Q: What is the target, and where does the binder sit?

A: It is a winged helix-turn-helix transcriptional regulator from unclassified Theionarchaea. The binder, a 67-residue minibinder, lies across a site made of helices, strands and adjoining loops. Every structure and binding outcome here is inferred by computation rather than measured.

Q: The target's sequence is: MDNKEEFPCQILINPIDRTHNQKVRWYMDEKREENFLKMLGLKATKRILEFLDENGTAQYKQLQQFVNTHTLNTRMRELLDYNLVEHHLVREDVRKEWYEPTEKGKKVLHHLREMVHLIEE

The starting binder is: DYFDALYPDFEPLADDLSPAEQAEVRRLAREAWDERPGAEKEEPSPDDPGILFHYFMRAYQRVRAAR

What does the substitution F53N do?

A: Binder Phe53, in helix 3, rests against target Tyr60, Asn73 and Met76. The variant scores far below the starting design, and no reliable bound arrangement emerges. A small, polar asparagine probably cannot replace the ring on this largely nonpolar patch.

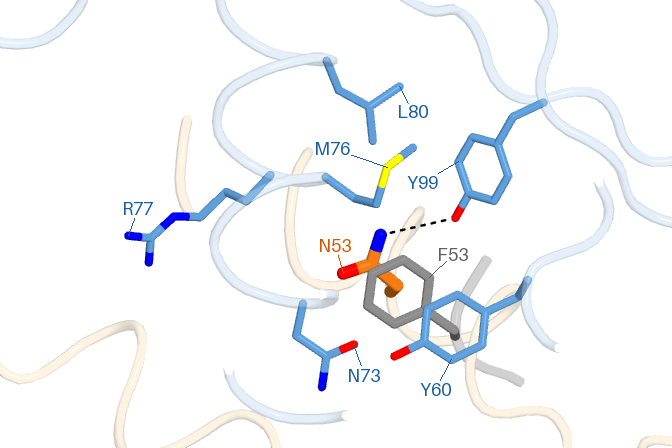
F53N is shown near target Tyr60, Asn73 and Met76, with the old side chain gray, the new one orange and target residues blue. These views use one predicted model apiece and draw its polar contacts as dashes; some don't hold up in repeat predictions, and the text doesn't count them.

Q: What about A39S with M57W?

A: Binder Ala39, in a loop, grazes target Arg95, while Met57 in helix 3 lies against target Arg77 and Leu80. The variant ranks about level with the start, which is retained. Ser39 has no lasting contact, Trp57 keeps methionine's partners, and binder Phe53 gains target Leu80. The extra bulk seems to add little.

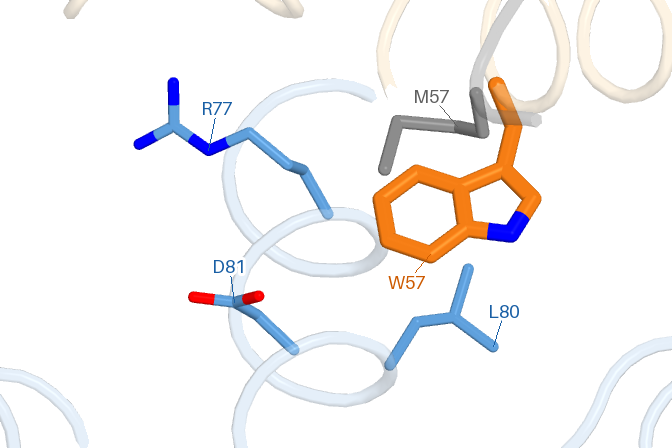
M57W is shown beside target Arg77, Leu80 and Asp81.

Q: And D15H?

A: Binder Asp15 is a loop residue with no persistent target contact. Predicted affinity is essentially unchanged, so the substitution is left out. Histidine finds no partner either, which likely explains the indifference.

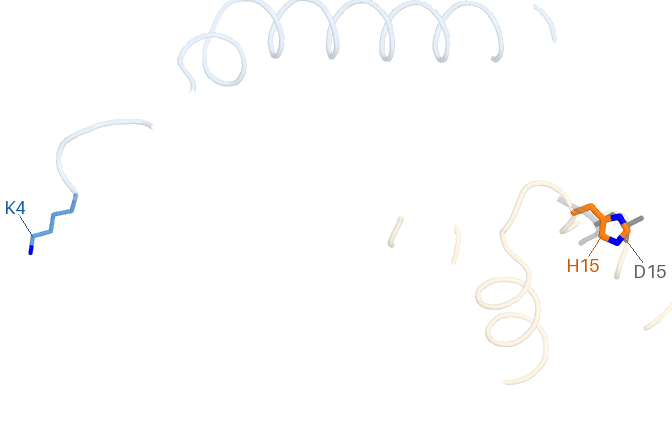
D15H is shown with target Lys4.

Q: How do D9E and E42A fare together?

A: Binder Asp9, in helix 1, brushes target Asn73, and loop residue Glu42 brushes target Asp93 and Arg95. The variant scores about the same, and neither substitution is kept. Glu9 skims target Thr69 and Asn73, and Ala42 skims Arg95, so the contacts remain marginal.

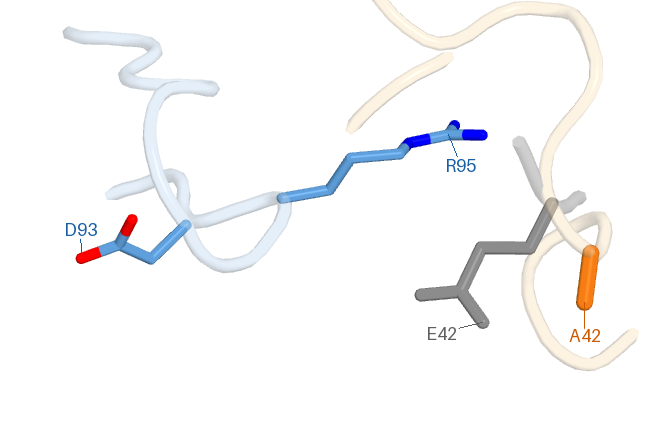
E42A is shown near target Asp93 and Arg95.

Q: What happens with P46D and D47S?

A: Binder Pro46, in the loop before helix 3, has no stable partner, and Asp47, in that helix, just reaches target Gln64. Predicted affinity rises, making this the best design so far. Asp46 lies against target Lys61 and forms a salt bridge with it, while Ser47 grazes target Lys61, Val94 and Arg95.

The binder also shifts. Its Asp9 gains a backbone hydrogen bond to target Asn73, its Ile51 and Phe53 meet target Val94 and Leu80 respectively, and its Asp48 is no longer close to the like-charged target Glu97. Better charge matching may explain the gain, though neither substitution is tested alone.

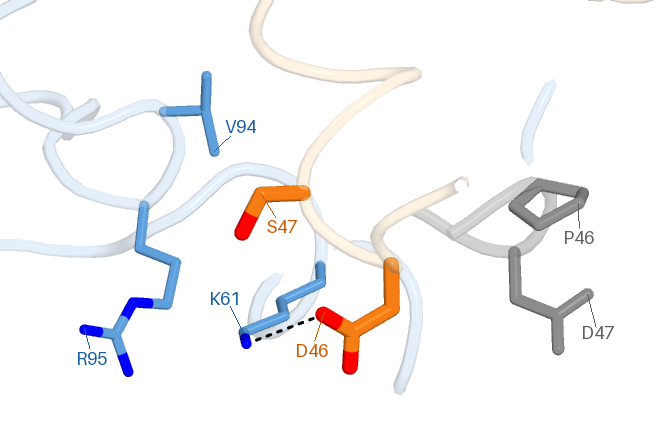
P46D and D47S are shown near target Lys61, Val94 and Arg95, with the old binder overlaid on the new pose.

Q: What do S47M and F53Y do from there?

A: Binder Ser47 has only those light contacts, whereas Phe53 nestles among target Tyr60, Asn73, Met76, Leu80 and Tyr99. The variant ranks far worse and is dropped. It cannot be placed on the target with confidence. Tyrosine's hydroxyl may be hard to bury there, but Met47 could also be responsible.

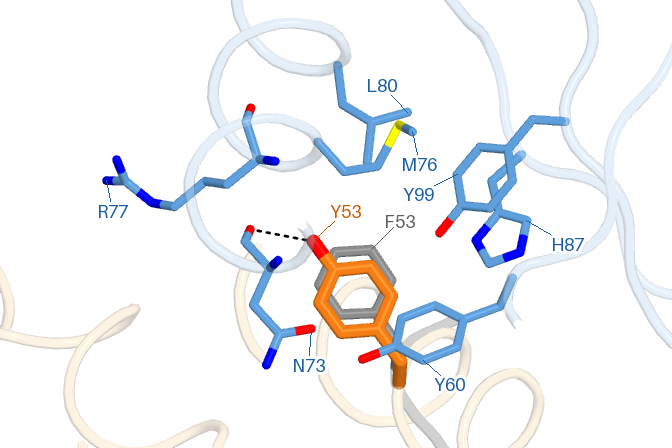
F53Y is shown among target Tyr60, Met76, Leu80 and Tyr99.

Q: And S45D?

A: Binder Ser45, in the loop, lightly touches target Arg95. This variant outperforms the best design so far in silico and takes its place. Asp45 now settles against Arg95, as does binder Ile51, and binder Glu43 gains a backbone hydrogen bond to it. The negative side chain plausibly helps hold the positive arginine against the loop.

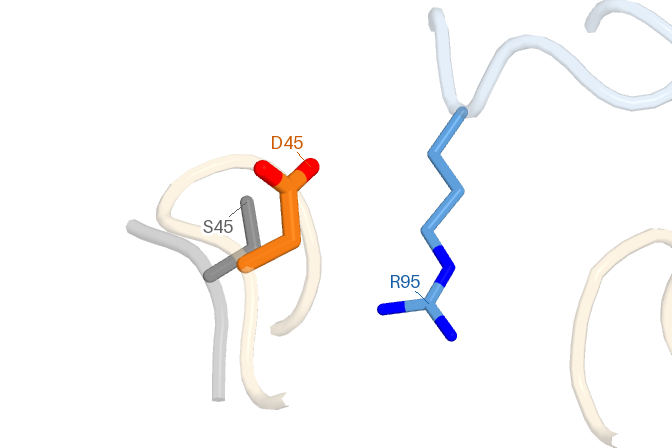
S45D is shown beside target Arg95.

Q: What about A39L?

A: In this design, the binder's loop residue Ala39 makes no consistent contact. Predicted affinity holds about steady, and alanine stays. Leucine only grazes target Arg95, probably burying too little surface to matter.

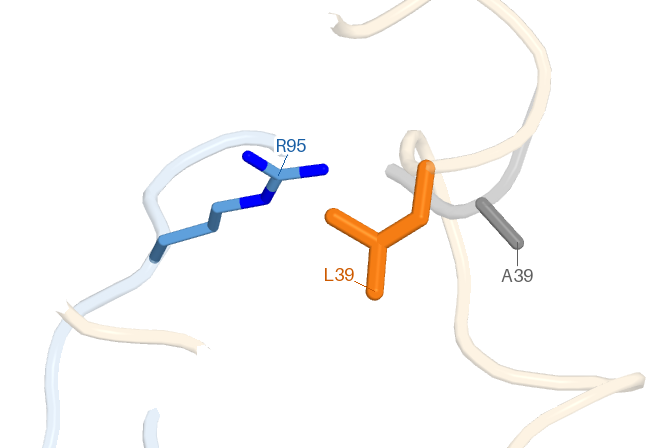
A39L is shown with target Arg95.

Q: How does P37A with P49F fare?

A: Binder Pro37, in the loop, rests on target Arg91, and Pro49, in helix 3, on target Tyr60. Predicted affinity falls sharply, so both prolines remain. Ala37 only skims target Arg91 and Val94. Phe49 reaches target Tyr60 and Thr69, but binder Asp46 loses its packing against target Lys61. Proline restricts the backbone, so either replacement might loosen the local shape.

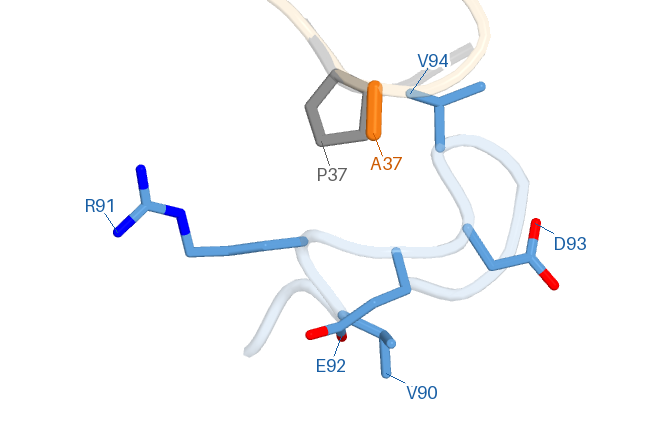
P37A is shown near target Arg91, Glu92 and Val94.

Q: What comes of F53M with H54F?

A: Both lie in binder helix 3. Phe53 contacts target Tyr60, Asn73, Met76 and Tyr99, while His54 lies against target His87 and Leu89 and hydrogen-bonds to His87. The variant ranks better and becomes the best design so far.

Met53 fits against target Tyr60, Met76 and His87, and Phe54 covers target His87, His88 and Leu89. Nonpolar packing along that strand may outweigh both the lost hydrogen bond and a new like-charge approach of binder Arg58 to target Arg91. The credit belongs to the pair.

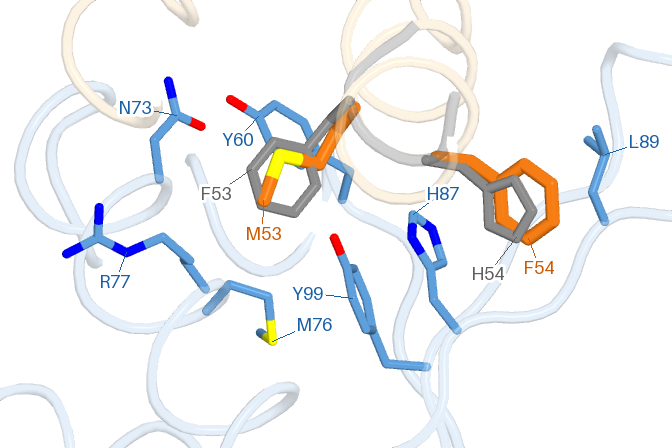
F53M and H54F are shown with target Tyr60, Met76, His87 and Leu89.

Q: And S47G with P49H?

A: In helix 3, binder Ser47 now leans on target Arg95, and Pro49 on target Tyr60. The variant underperforms in silico and is set aside. Gly47 has no lasting contact, while His49 still meets Tyr60. Binder Ile51 loses target Glu97, although binder Asp48 gains a salt bridge to target Arg95 and binder Arg58 no longer sits close to target Arg91. Adding glycine while removing proline may leave the start of the helix too flexible.

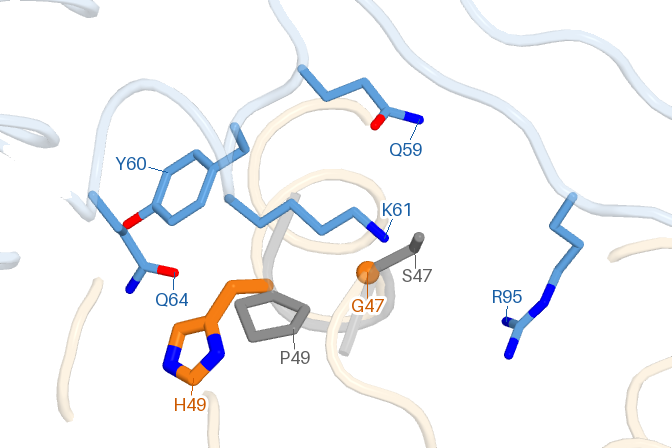
S47G and P49H are shown near target Tyr60, Lys61 and Arg95.

Q: What if P49H comes with D9E?

A: Binder Asp9 sits against target Thr69 and makes a backbone hydrogen bond to Asn73, and binder Pro49 touches target Tyr60. The variant scores far below the best design so far, with no dependable placement on the target. D9E is tolerated in the earlier variant, but position 9 is now more engaged, so extra length might matter. The pairing leaves that uncertain.

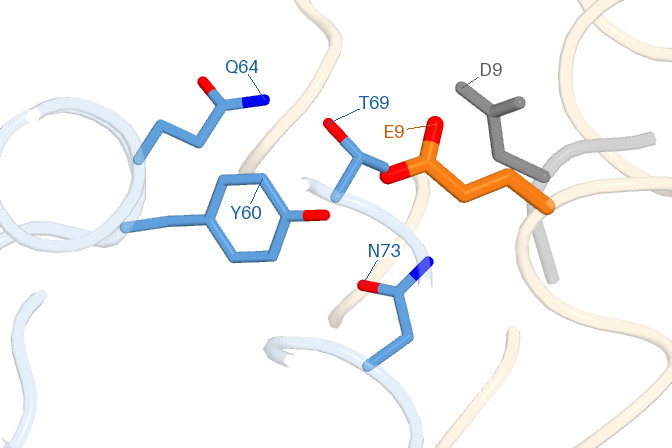
D9E is shown near target Thr69 and Asn73, with the variant overlaid on the earlier design's pose.

Q: How about P49F with M53Y?

A: Binder Pro49 and Met53 share target Tyr60, and Met53 also meets target Met76 and His87. Predicted affinity falls steeply, and the pair is discarded. No convincing complex emerges. The larger rings may crowd Tyr60. Each substitution also appears in an earlier poorly ranked pair, but neither is isolated.

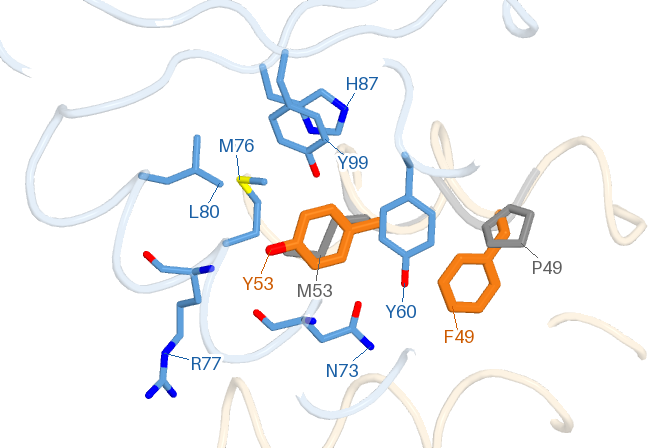
P49F and M53Y are shown near target Tyr60, Met76 and His87, overlaid on the earlier design's pose.

Q: What does P49H do alone?

A: It replaces the binder proline lying against target Tyr60. The variant ranks worse, so proline stays. His49 keeps that contact and the binder's own Tyr60 gains packing against target Arg77, but binder Asp9 loses target Thr69. The substitution is unfavorable by itself, perhaps because compact, rigid proline suits the first turn of the helix.

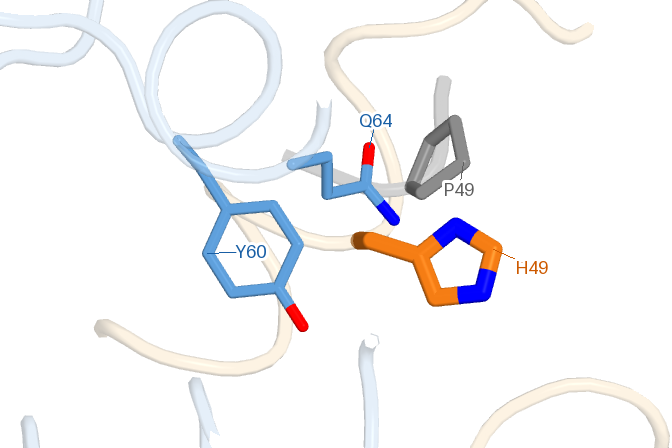
P49H is shown beside target Tyr60 and Gln64.

Q: And M53Q?

A: Binder Met53 is tucked against target Tyr60, Met76 and His87. The variant underperforms by a wide margin in silico, and methionine is retained. Gln53 still touches Tyr60 and His87 and hydrogen-bonds to target His87 and Tyr99, but loses Met76. Target Arg77 also gains a salt bridge with binder Asp16, plus packing and a hydrogen bond with binder Tyr60. These additions apparently cannot repay the cost of putting a polar amide on a nonpolar patch, consistent with F53N.

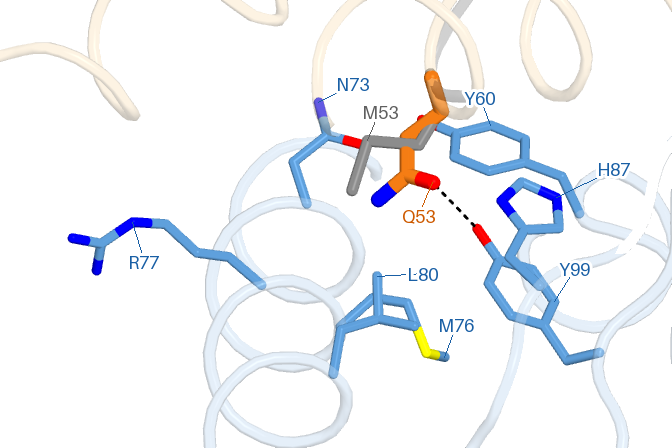
M53Q is shown among target Tyr60, Met76, His87 and Tyr99.

Q: What about P49H with R58E?

A: Binder Pro49 rests on target Tyr60, and binder Arg58, also in helix 3, lies near the similarly positive target Arg91. The variant scores below the best design so far and is not kept. His49 still contacts Tyr60, and Glu58 finds no stable partner. Any relief from repulsion seems too small to offset P49H.

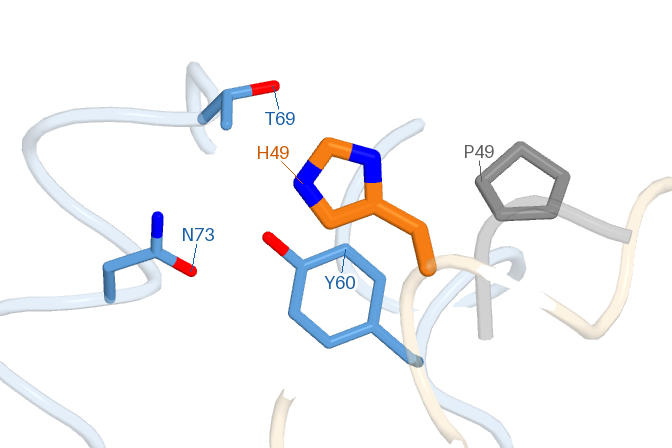
P49H is shown with target Tyr60, Thr69 and Asn73.

Q: Which design comes out best overall?

A: The one carrying S45D, P46D, D47S, F53M and H54F, which ranks far better than the start and has a confidently predicted interface. Its sequence is: DYFDALYPDFEPLADDLSPAEQAEVRRLAREAWDERPGAEKEEPDDSDPGILMFYFMRAYQRVRAAR

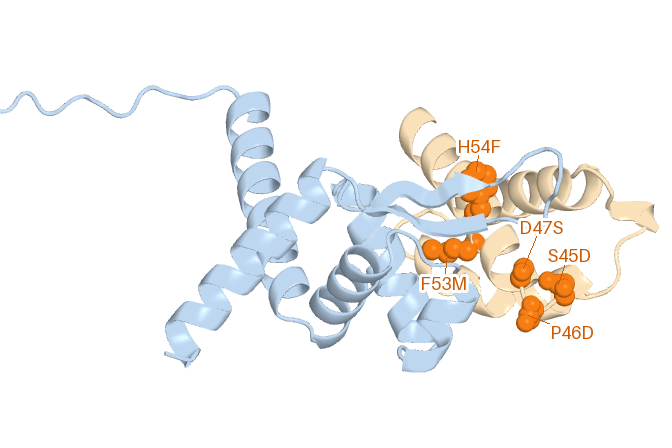
The whole final complex is shown with the target pale blue, the binder pale orange and side chains that differ from the start as orange spheres.

Q: What does this target want from a binder?

A: The predictions favor a nonpolar face on binder helix 3: Pro49 against target Tyr60, Met53 against target Tyr60, Met76 and His87, and Phe54 along the target strand from His87 to Leu89. Binder Ile51 and Tyr55 also cover Leu89, and binder Met57 meets target Arg77 and Leu80. From helix 1, Asp9, Phe10 and Leu13 gather around target Asn73.

Around that core, they favor complementary charges: binder Asp45 ends up salt-bridged to target Arg95, binder Asp46 lies against target Lys61, and binder Arg64 pairs with target Asp81.

They disfavor polar amides at binder position 53 and histidine at 49. Tyrosine at 53, phenylalanine at 49 and alanine at 37 are also suspect, though seen only in pairs. The substitutions tried at the loosely engaged positions 15, 39 and 42 offer no clear predicted gain.